Side-chain choices in a minibinder for an IPExxxVDY family protein

The surface the binder covers on its target, an IPExxxVDY family protein from Cytophagales, is made of loops and strands with a smaller contribution from helices. It mixes hydrophobic side chains with polar and charged ones.

Target sequence: MKKSKLLVDNLYEFDLLGFVAPIKDYKMAWVINNCLNIRLVKTKDFELHFLDDSALKISQFIIEKDHGYIQLLKNRSFNENGNVHYLIPELKIMDYFLLMQDLTFDLNIYAYIEQLSKSNFIQNVVRLDVNKIKSKENLLTY

Starting sequence of the 78-residue minibinder: SNLSPEEERALRNADADIFIEAIMDILREMVNDPKVSPEQVKKFAESILRYAIDDEFNEQAPELSEFLRLIDRLLAAQ

Structure prediction before any mutation:
Amino acid sequence: MKKSKLLVDNLYEFDLLGFVAPIKDYKMAWVINNCLNIRLVKTKDFELHFLDDSALKISQFIIEKDHGYIQLLKNRSFNENGNVHYLIPELKIMDYFLLMQDLTFDLNIYAYIEQLSKSNFIQNVVRLDVNKIKSKENLLTY
Amino acid sequence: SNLSPEEERALRNADADIFIEAIMDILREMVNDPKVSPEQVKKFAESILRYAIDDEFNEQAPELSEFLRLIDRLLAAQ
């Protein structure tokens, strides 16, 4: 029996926030870092490859921890032709996603939402159920 | 792109249907979540309305008109 199948079924063990915040990626990371007193750091763009051989480069910022991670992903990207592409196309209204995994299970997601909601740069912060997102596989970058 | 203007419009309308379904799922979940305040629901509904008005989708999908009426009712109920 494959024990790894149960671990694969738990790949989505993180809290997911969606943001309506029409600001640039470095500003978004700065806002989140200040609101939550954390230190997201820009890393190499994530490349998402589609079946039609097209690729999407996604801006990301990460905190790696012993017991999890925090990852900021930009939803919109522009290809070399200037066409818009989305990490999660069914949620085009969202400018950013924040993934927060805490394997100690001490994270209070609603306290974070409250702090983020105080920012004038964030129009909305919404907790999302990852299991209801059709394109959720695109969030498995880490 | 070799797509006609009508074909491009049809593809945008299909995308709009997907967005409406996803957004309605979020709104239903927020309304049923005791940790989500009516003010949070109202703020998100207002952002949806602004997005729908500013987006080309408003003119291309009859379903969008019904969705906007639902959003207006939700805003009025708050």

All structures and binding changes here are computed predictions, not laboratory measurements. Each candidate is compared with the parent sequence, meaning the best design so far. Residues belong to the binder unless marked as the target's.

Candidate 1 has glutamine in place of Lys43, in helix 2. The starting binder cannot be placed reliably on the target, so its contacts are unknown. The candidate is predicted to underperform the parent sequence. Its placement is also uncertain, so no contact explains the loss.

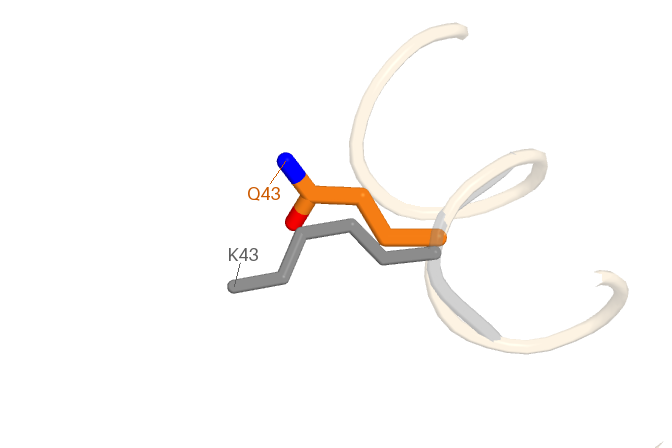
Glutamine in place of Lys43, with no target residue near enough to draw; close-ups show old side chains gray, new ones orange and target residues blue. These views use one predicted model apiece and draw its polar contacts as dashes; the text counts only contacts that most of the models share.

Candidate 2 puts asparagine in place of Phe19 in helix 1, glycine in place of the loop residue Asp33, and phenylalanine in place of Tyr51 in helix 2. Introduced together, these are a predicted setback for binding. The complex stays poorly defined, and no single mutation can be blamed.

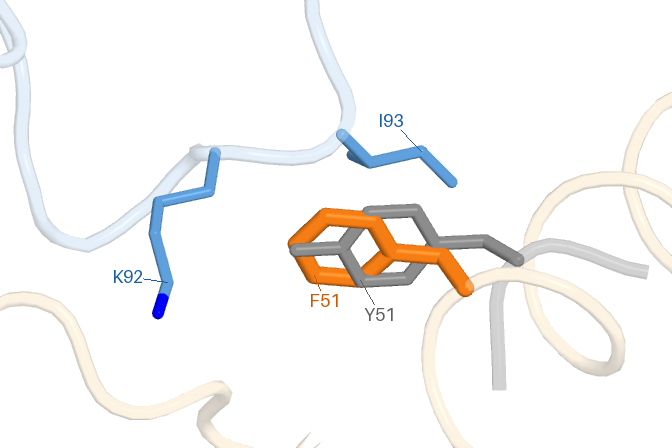
Phenylalanine in place of Tyr51, with target Lys92 and Ile93.

Candidate 3 has threonine in place of Lys43. Introducing it is expected to lower binding. Threonine suits helices less well than lysine, but without a dependable model of the complex that reason is a guess.

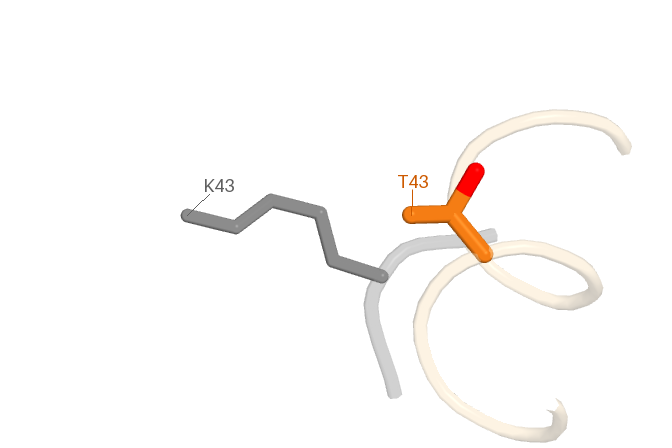
Threonine in place of Lys43, with no target residue in drawing range.

Candidate 4 carries isoleucine in place of Glu21 and arginine in place of Glu29, both in helix 1, and asparagine in place of Phe44 in helix 2. In the prediction it underperforms the parent sequence, again with no trustworthy contacts to say why.

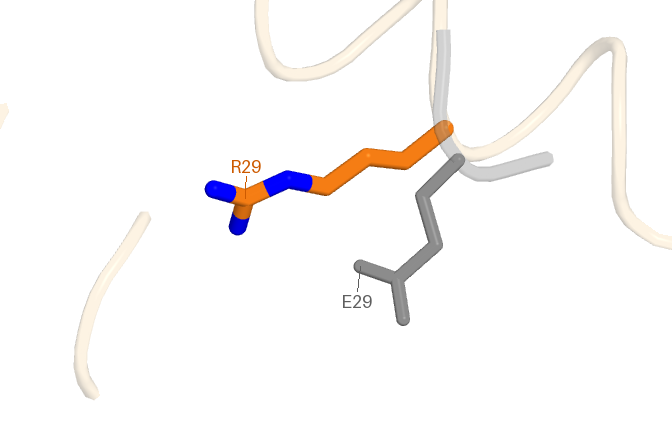
Arginine in place of Glu29, with no target residue close enough to show.

Candidate 5 has only glutamine in place of Phe19, whose contacts are unknown. In this binder, the mutation is a large predicted improvement. The complex is now well defined, with Gln19 resting against target Glu90 and Lys92. A long polar side chain plausibly suits this charged loop better than an aromatic ring; the shorter asparagine of candidate 2 came with other mutations and cannot be judged alone. Candidate 5 becomes the parent sequence.

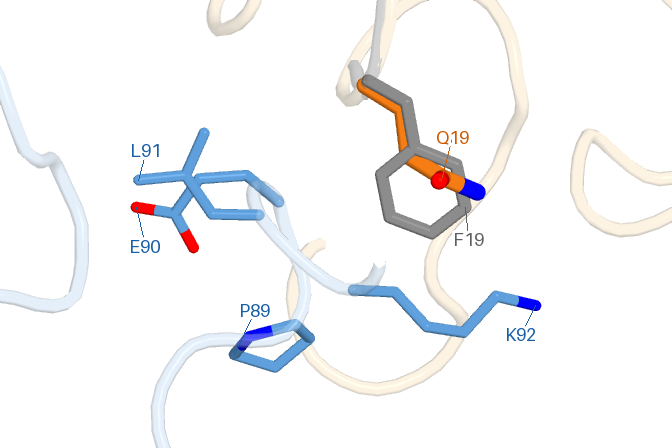
Glutamine in place of Phe19, with target Pro89, Glu90, Leu91 and Lys92.

Candidate 6 has methionine in place of Arg9, leucine in place of Ala22 and glutamate in place of Lys43. In helix 1, Arg9 has no lasting partner and Ala22 sits against target Glu90 and Leu91; the Lys43 backbone hydrogen-bonds to target Asn124. Introducing the set is predicted to lower binding sharply, and the placement becomes unreliable. Crowding at position 22 or charge reversal at 43 could contribute.

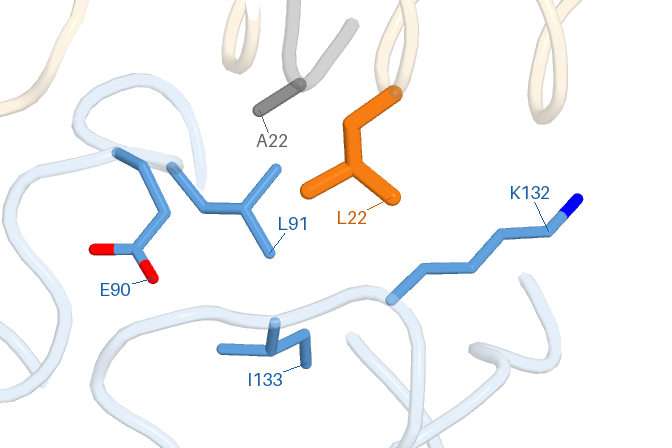
Leucine in place of Ala22, with target Glu90, Leu91, Lys132 and Ile133.

Candidate 7 puts glutamate in place of Asp55, a helix 2 residue without a consistent target contact. The modelled binder performs like the parent sequence, which is kept. Glu55 keeps the charge and also finds no partner. Elsewhere, Asp15 gains a salt bridge to target Lys92 while Leu11 and Arg12 lose contacts, perhaps an even trade.

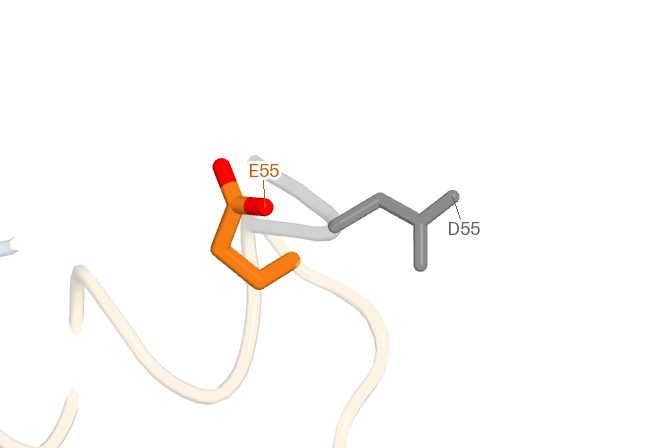
Glutamate in place of Asp55, with no target residue near enough to draw.

Candidate 8 has asparagine in place of Leu11, methionine in place of Ile23 and tryptophan in place of Ser47. In helix 1, Leu11 touches target Glu90 and Lys134, and Ile23 touches target Ile93; in helix 2, Ser47 hydrogen-bonds to target Asn124. Together the mutations are a large predicted setback. Met23 keeps its partner, Asn11 disengages, and Trp47 lies against target Val20 and Gln123 without the hydrogen bond. Either loss may matter.

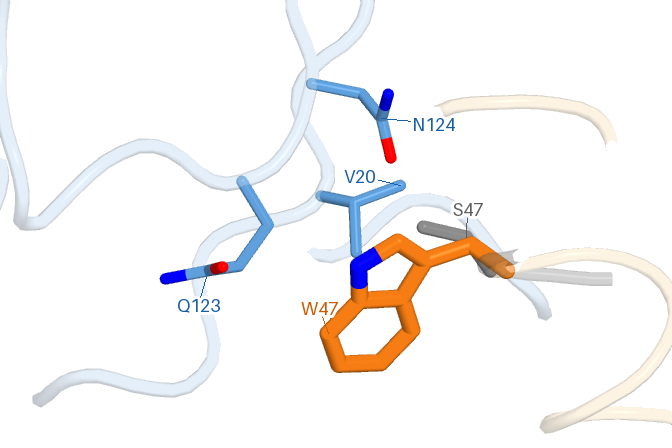
Tryptophan in place of Ser47, with target Val20, Gln123 and Asn124.

Candidate 9 has threonine in place of Ser47, the hydrogen-bond partner of target Asn124. Introducing it is expected to lower binding. Thr47 keeps the bond and adds contact with target Val20, so the local chemistry does not explain the loss. The contact changes elsewhere match those of the neutral candidate 7.

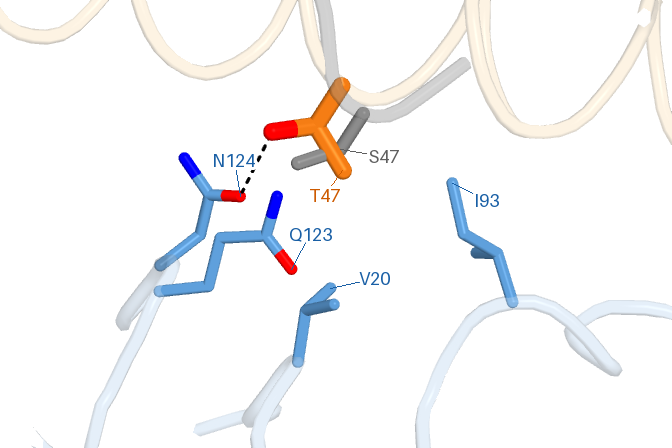
Threonine in place of Ser47, with target Val20, Ile93, Gln123 and Asn124.

Candidate 10 puts serine in place of Glu56, a loop residue that holds target Lys92 by a salt bridge and a hydrogen bond from its own backbone. The binder is predicted to perform like the parent sequence, which stays. Ser56 makes neither interaction, suggesting that they contribute little, as is common for polar contacts that compete with water.

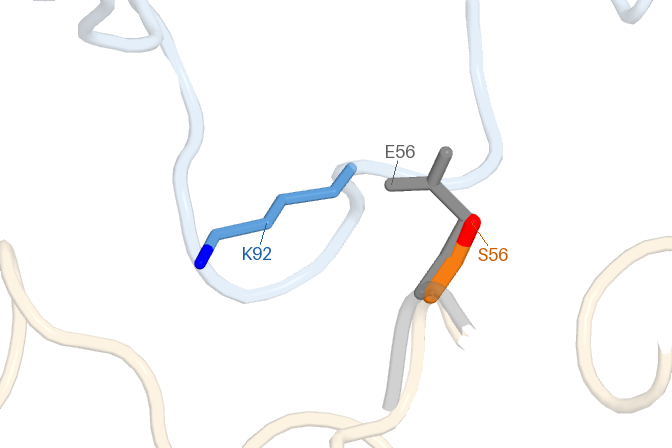
Serine in place of Glu56, with target Lys92.

Candidate 11 has leucine in place of Pro5, valine in place of Glu8 and asparagine in place of Lys43. Early in helix 1, Pro5 touches target Leu51, while Glu8 touches target Phe50 and Leu51 and hydrogen-bonds to the latter's backbone. Lys43 has its backbone bond to target Asn124. In this binder, the set is a severe computed setback. No reliable placement remains, and the cause could lie in either helix.

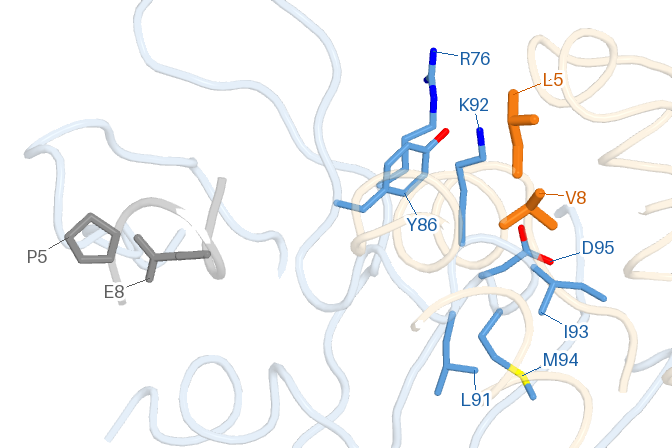
Valine in place of Glu8 and leucine in place of Pro5, overlaid on the parent's pose, with target residues including Arg76, Tyr86 and Lys92.

Candidate 12 combines threonine in place of Ser47, alanine in place of Ile48 and glutamate in place of Asp55, all in helix 2. Ser47 bonds to target Asn124, Ile48 grazes target Ile93, and Asp55 has no regular partner. Introducing these is predicted to raise binding greatly, and all are carried forward in the new parent sequence.

Thr47 keeps the hydrogen bond and reaches target Val20, Ala48 still only grazes, and Glu55 stays free. Phe44 gains contact with target Ile93, Lys43 bonds to the backbone of target Gln123, and Asp15 pairs with target Lys92, while Leu11 and Arg12 lose contacts. The smaller Ala48 may let helix 2 settle more snugly. It is never tested alone, however, so the gain belongs to the combination, which includes a mutation that was unfavorable by itself.

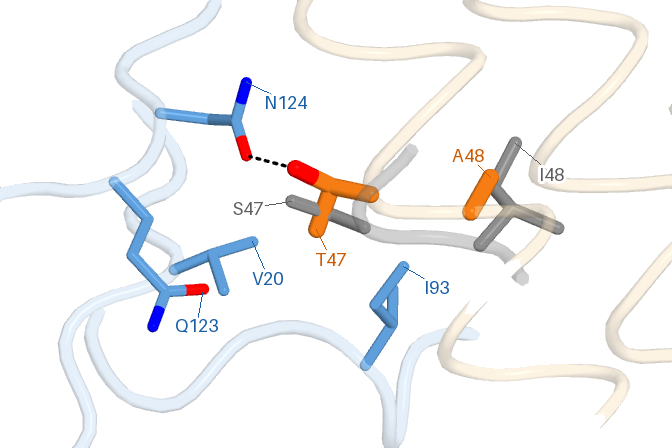
Threonine in place of Ser47 and alanine in place of Ile48, with target Val20, Ile93, Gln123 and Asn124.

Candidate 13 has valine in place of Ile18, alanine in place of Phe44 and glycine in place of Ala48. Ile18, in helix 1, touches target Glu90; Phe44 nestles among target Ile93, Met94, Asn124 and Val126; Ala48 brushes target Ile93. The binder is predicted to fall far below the parent sequence and cannot be placed with confidence. Losing the ring is a likely cause, though glycine may also loosen the helix.

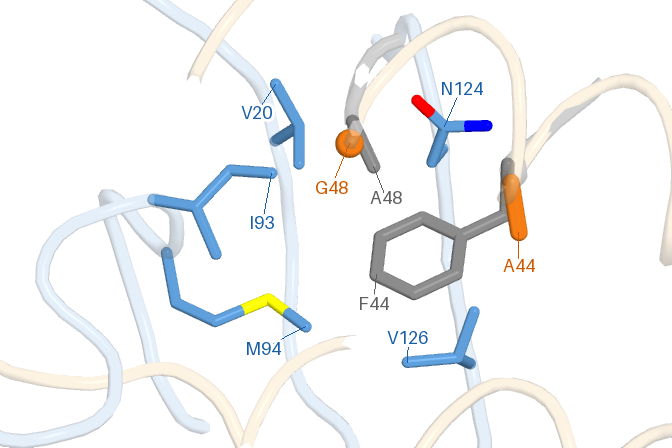
Alanine in place of Phe44 and glycine in place of Ala48, overlaid on the parent's pose, with target Val20, Ile93, Met94, Asn124 and Val126.

Candidate 14 puts serine in place of Glu29, which forms a salt bridge with target Lys132 but lies near the negative target Asp129. Introduced here, it is a neutral change for predicted binding and is not kept. Ser29 hydrogen-bonds to the same lysine, so relief from repulsion may offset the lost salt bridge.

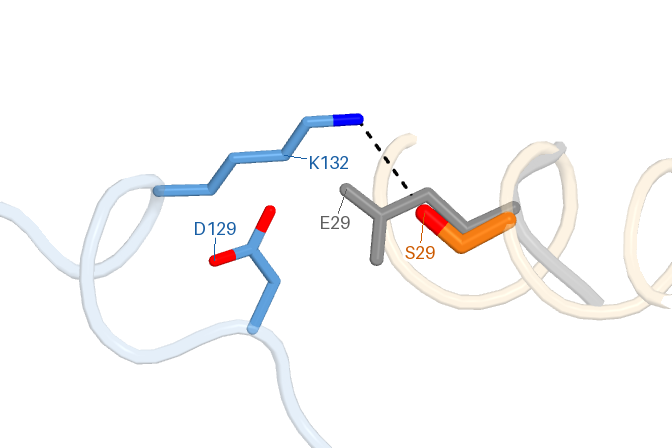
Serine in place of Glu29, with target Asp129 and Lys132.

Candidate 15 has phenylalanine in place of Asp15, glutamate in place of Asp33 and leucine in place of Lys43. Asp15, in helix 1, pairs with target Lys92; Asp33 hydrogen-bonds to target Tyr110, and Lys43 to target Gln123 and Asn124. Introducing the set is expected to lower binding steeply. Phe15 finds no partner, Glu33 merely leans on the tyrosine, and Leu43 hardly reaches its neighbors. New bonds from Gln19 to the target backbone apparently cannot make up for the lost polar links.

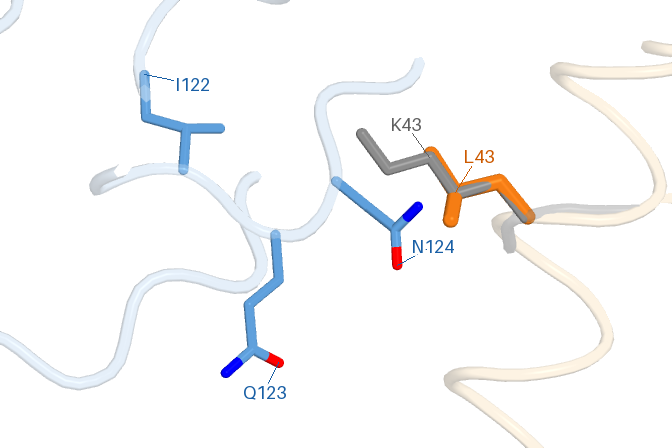
Leucine in place of Lys43, with target Ile122, Gln123 and Asn124.

Candidate 16 has arginine in place of Glu8, which in this parent sequence has no persistent target contact. The modelled binder performs like the parent sequence, which is retained. Arg8 is equally unengaged, probably the reason charge reversal is tolerated.

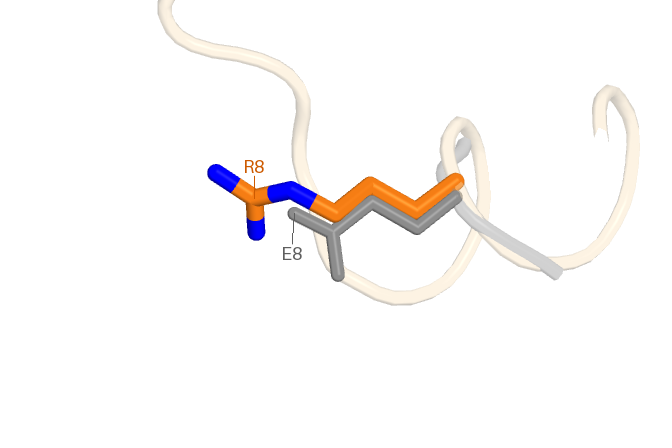
Arginine in place of Glu8, with no target residue in drawing range.

Candidate 17 has only valine in place of Phe44, the ring that meets target Ile93, Met94, Asn124 and Val126. In this binder, the mutation is a large predicted setback. Val44 holds no stable contact, the binder shifts, Lys43 loses its bond to target Gln123, and Tyr51 leaves target Lys92. Valine is probably too short for this largely hydrophobic patch, which points to Phe44 as an anchor.

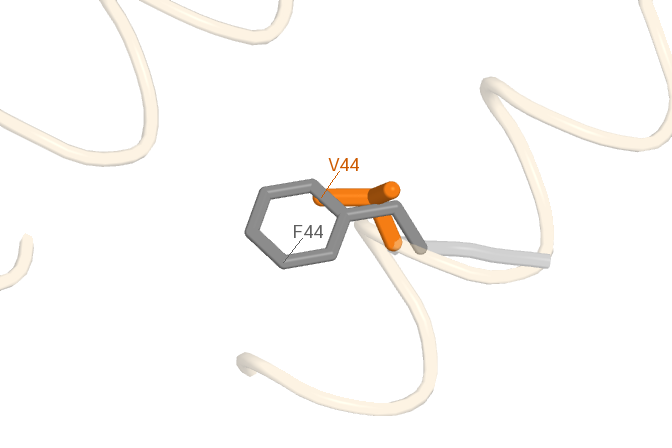
Valine in place of Phe44, with the parent overlaid on the new pose and no target residue close enough to show.

Candidate 18 carries valine in place of Ile23, phenylalanine in place of Met30 and isoleucine in place of Phe44. From helix 1, Ile23 touches target Ile93 and Met30 touches target Val126, both also partners of Phe44. Introducing these is predicted to lower binding greatly, leaving the complex ill defined. All the replacements are hydrophobic, so shape seems to matter as well.

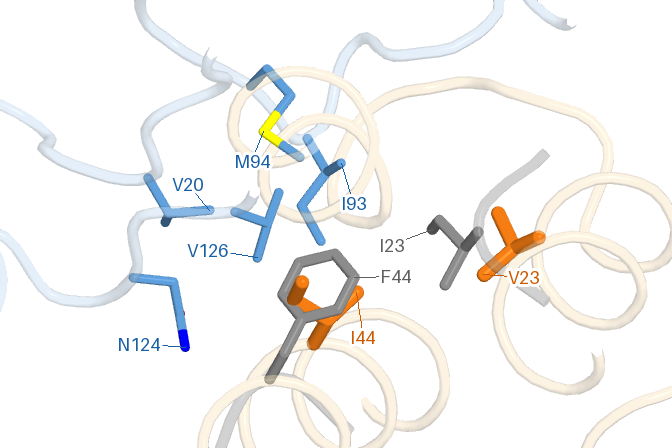
Isoleucine in place of Phe44 and valine in place of Ile23, overlaid on the parent's pose, with target Val20, Ile93, Met94, Asn124 and Val126.

Candidate 19 has serine in place of Glu21, methionine in place of Ala22 and, in helix 2, glutamate in place of Leu49. Only Ala22 consistently meets the target, at its Glu90 and Leu91. The binder is predicted to perform like the parent sequence and is not adopted. Ser21 and Glu49 stay unengaged. Met22 additionally reaches target Ile133 while Ile26 loses target Leu91, changes that may cancel.

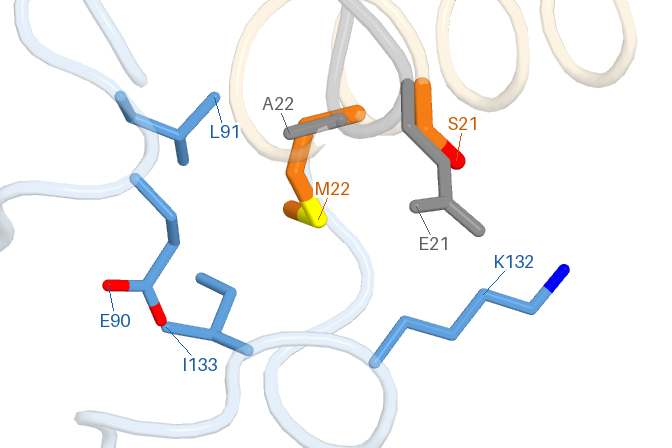
Methionine in place of Ala22 and serine in place of Glu21, with target Glu90, Leu91, Lys132 and Ile133.

The best design overall is candidate 12, which differs from the start by Gln19, Thr47, Ala48 and Glu55. Its predicted binding is far better than the start's, and its interface is modelled with confidence.

Its sequence: SNLSPEEERALRNADADIQIEAIMDILREMVNDPKVSPEQVKKFAETALRYAIDEEFNEQAPELSEFLRLIDRLLAAQ

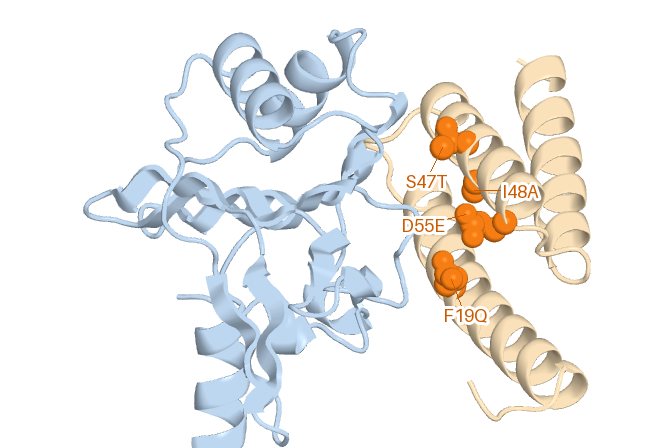
The whole final complex, with the target pale blue, the binder pale orange and side chains that differ from the start as orange spheres.

The predictions favor a hydrophobic center built on an aromatic Phe44, set against target Ile93, Met94 and Val126 and flanked by Ile23, Met30 and Tyr51, with Ile26 covering target Leu91 and Leu128. At the target's charged Glu90 and Lys92, they favor polar glutamine over phenylalanine at position 19, with an acidic Asp15 alongside. Along the target strand bearing Gln123 and Asn124, they favor Lys43 and a small hydroxyl side chain at 47, with threonine preferred only in the company of Ala48 and Glu55.

Positions 8, 29, 55 and 56 each tolerate the single mutation tried. The clearest thing to avoid is trading Phe44 for a smaller aliphatic residue. With less certainty, because the evidence comes from combined mutations or poorly defined complexes, the predictions also argue against replacing Lys43, putting a bulky ring at 47, or removing several polar links at once.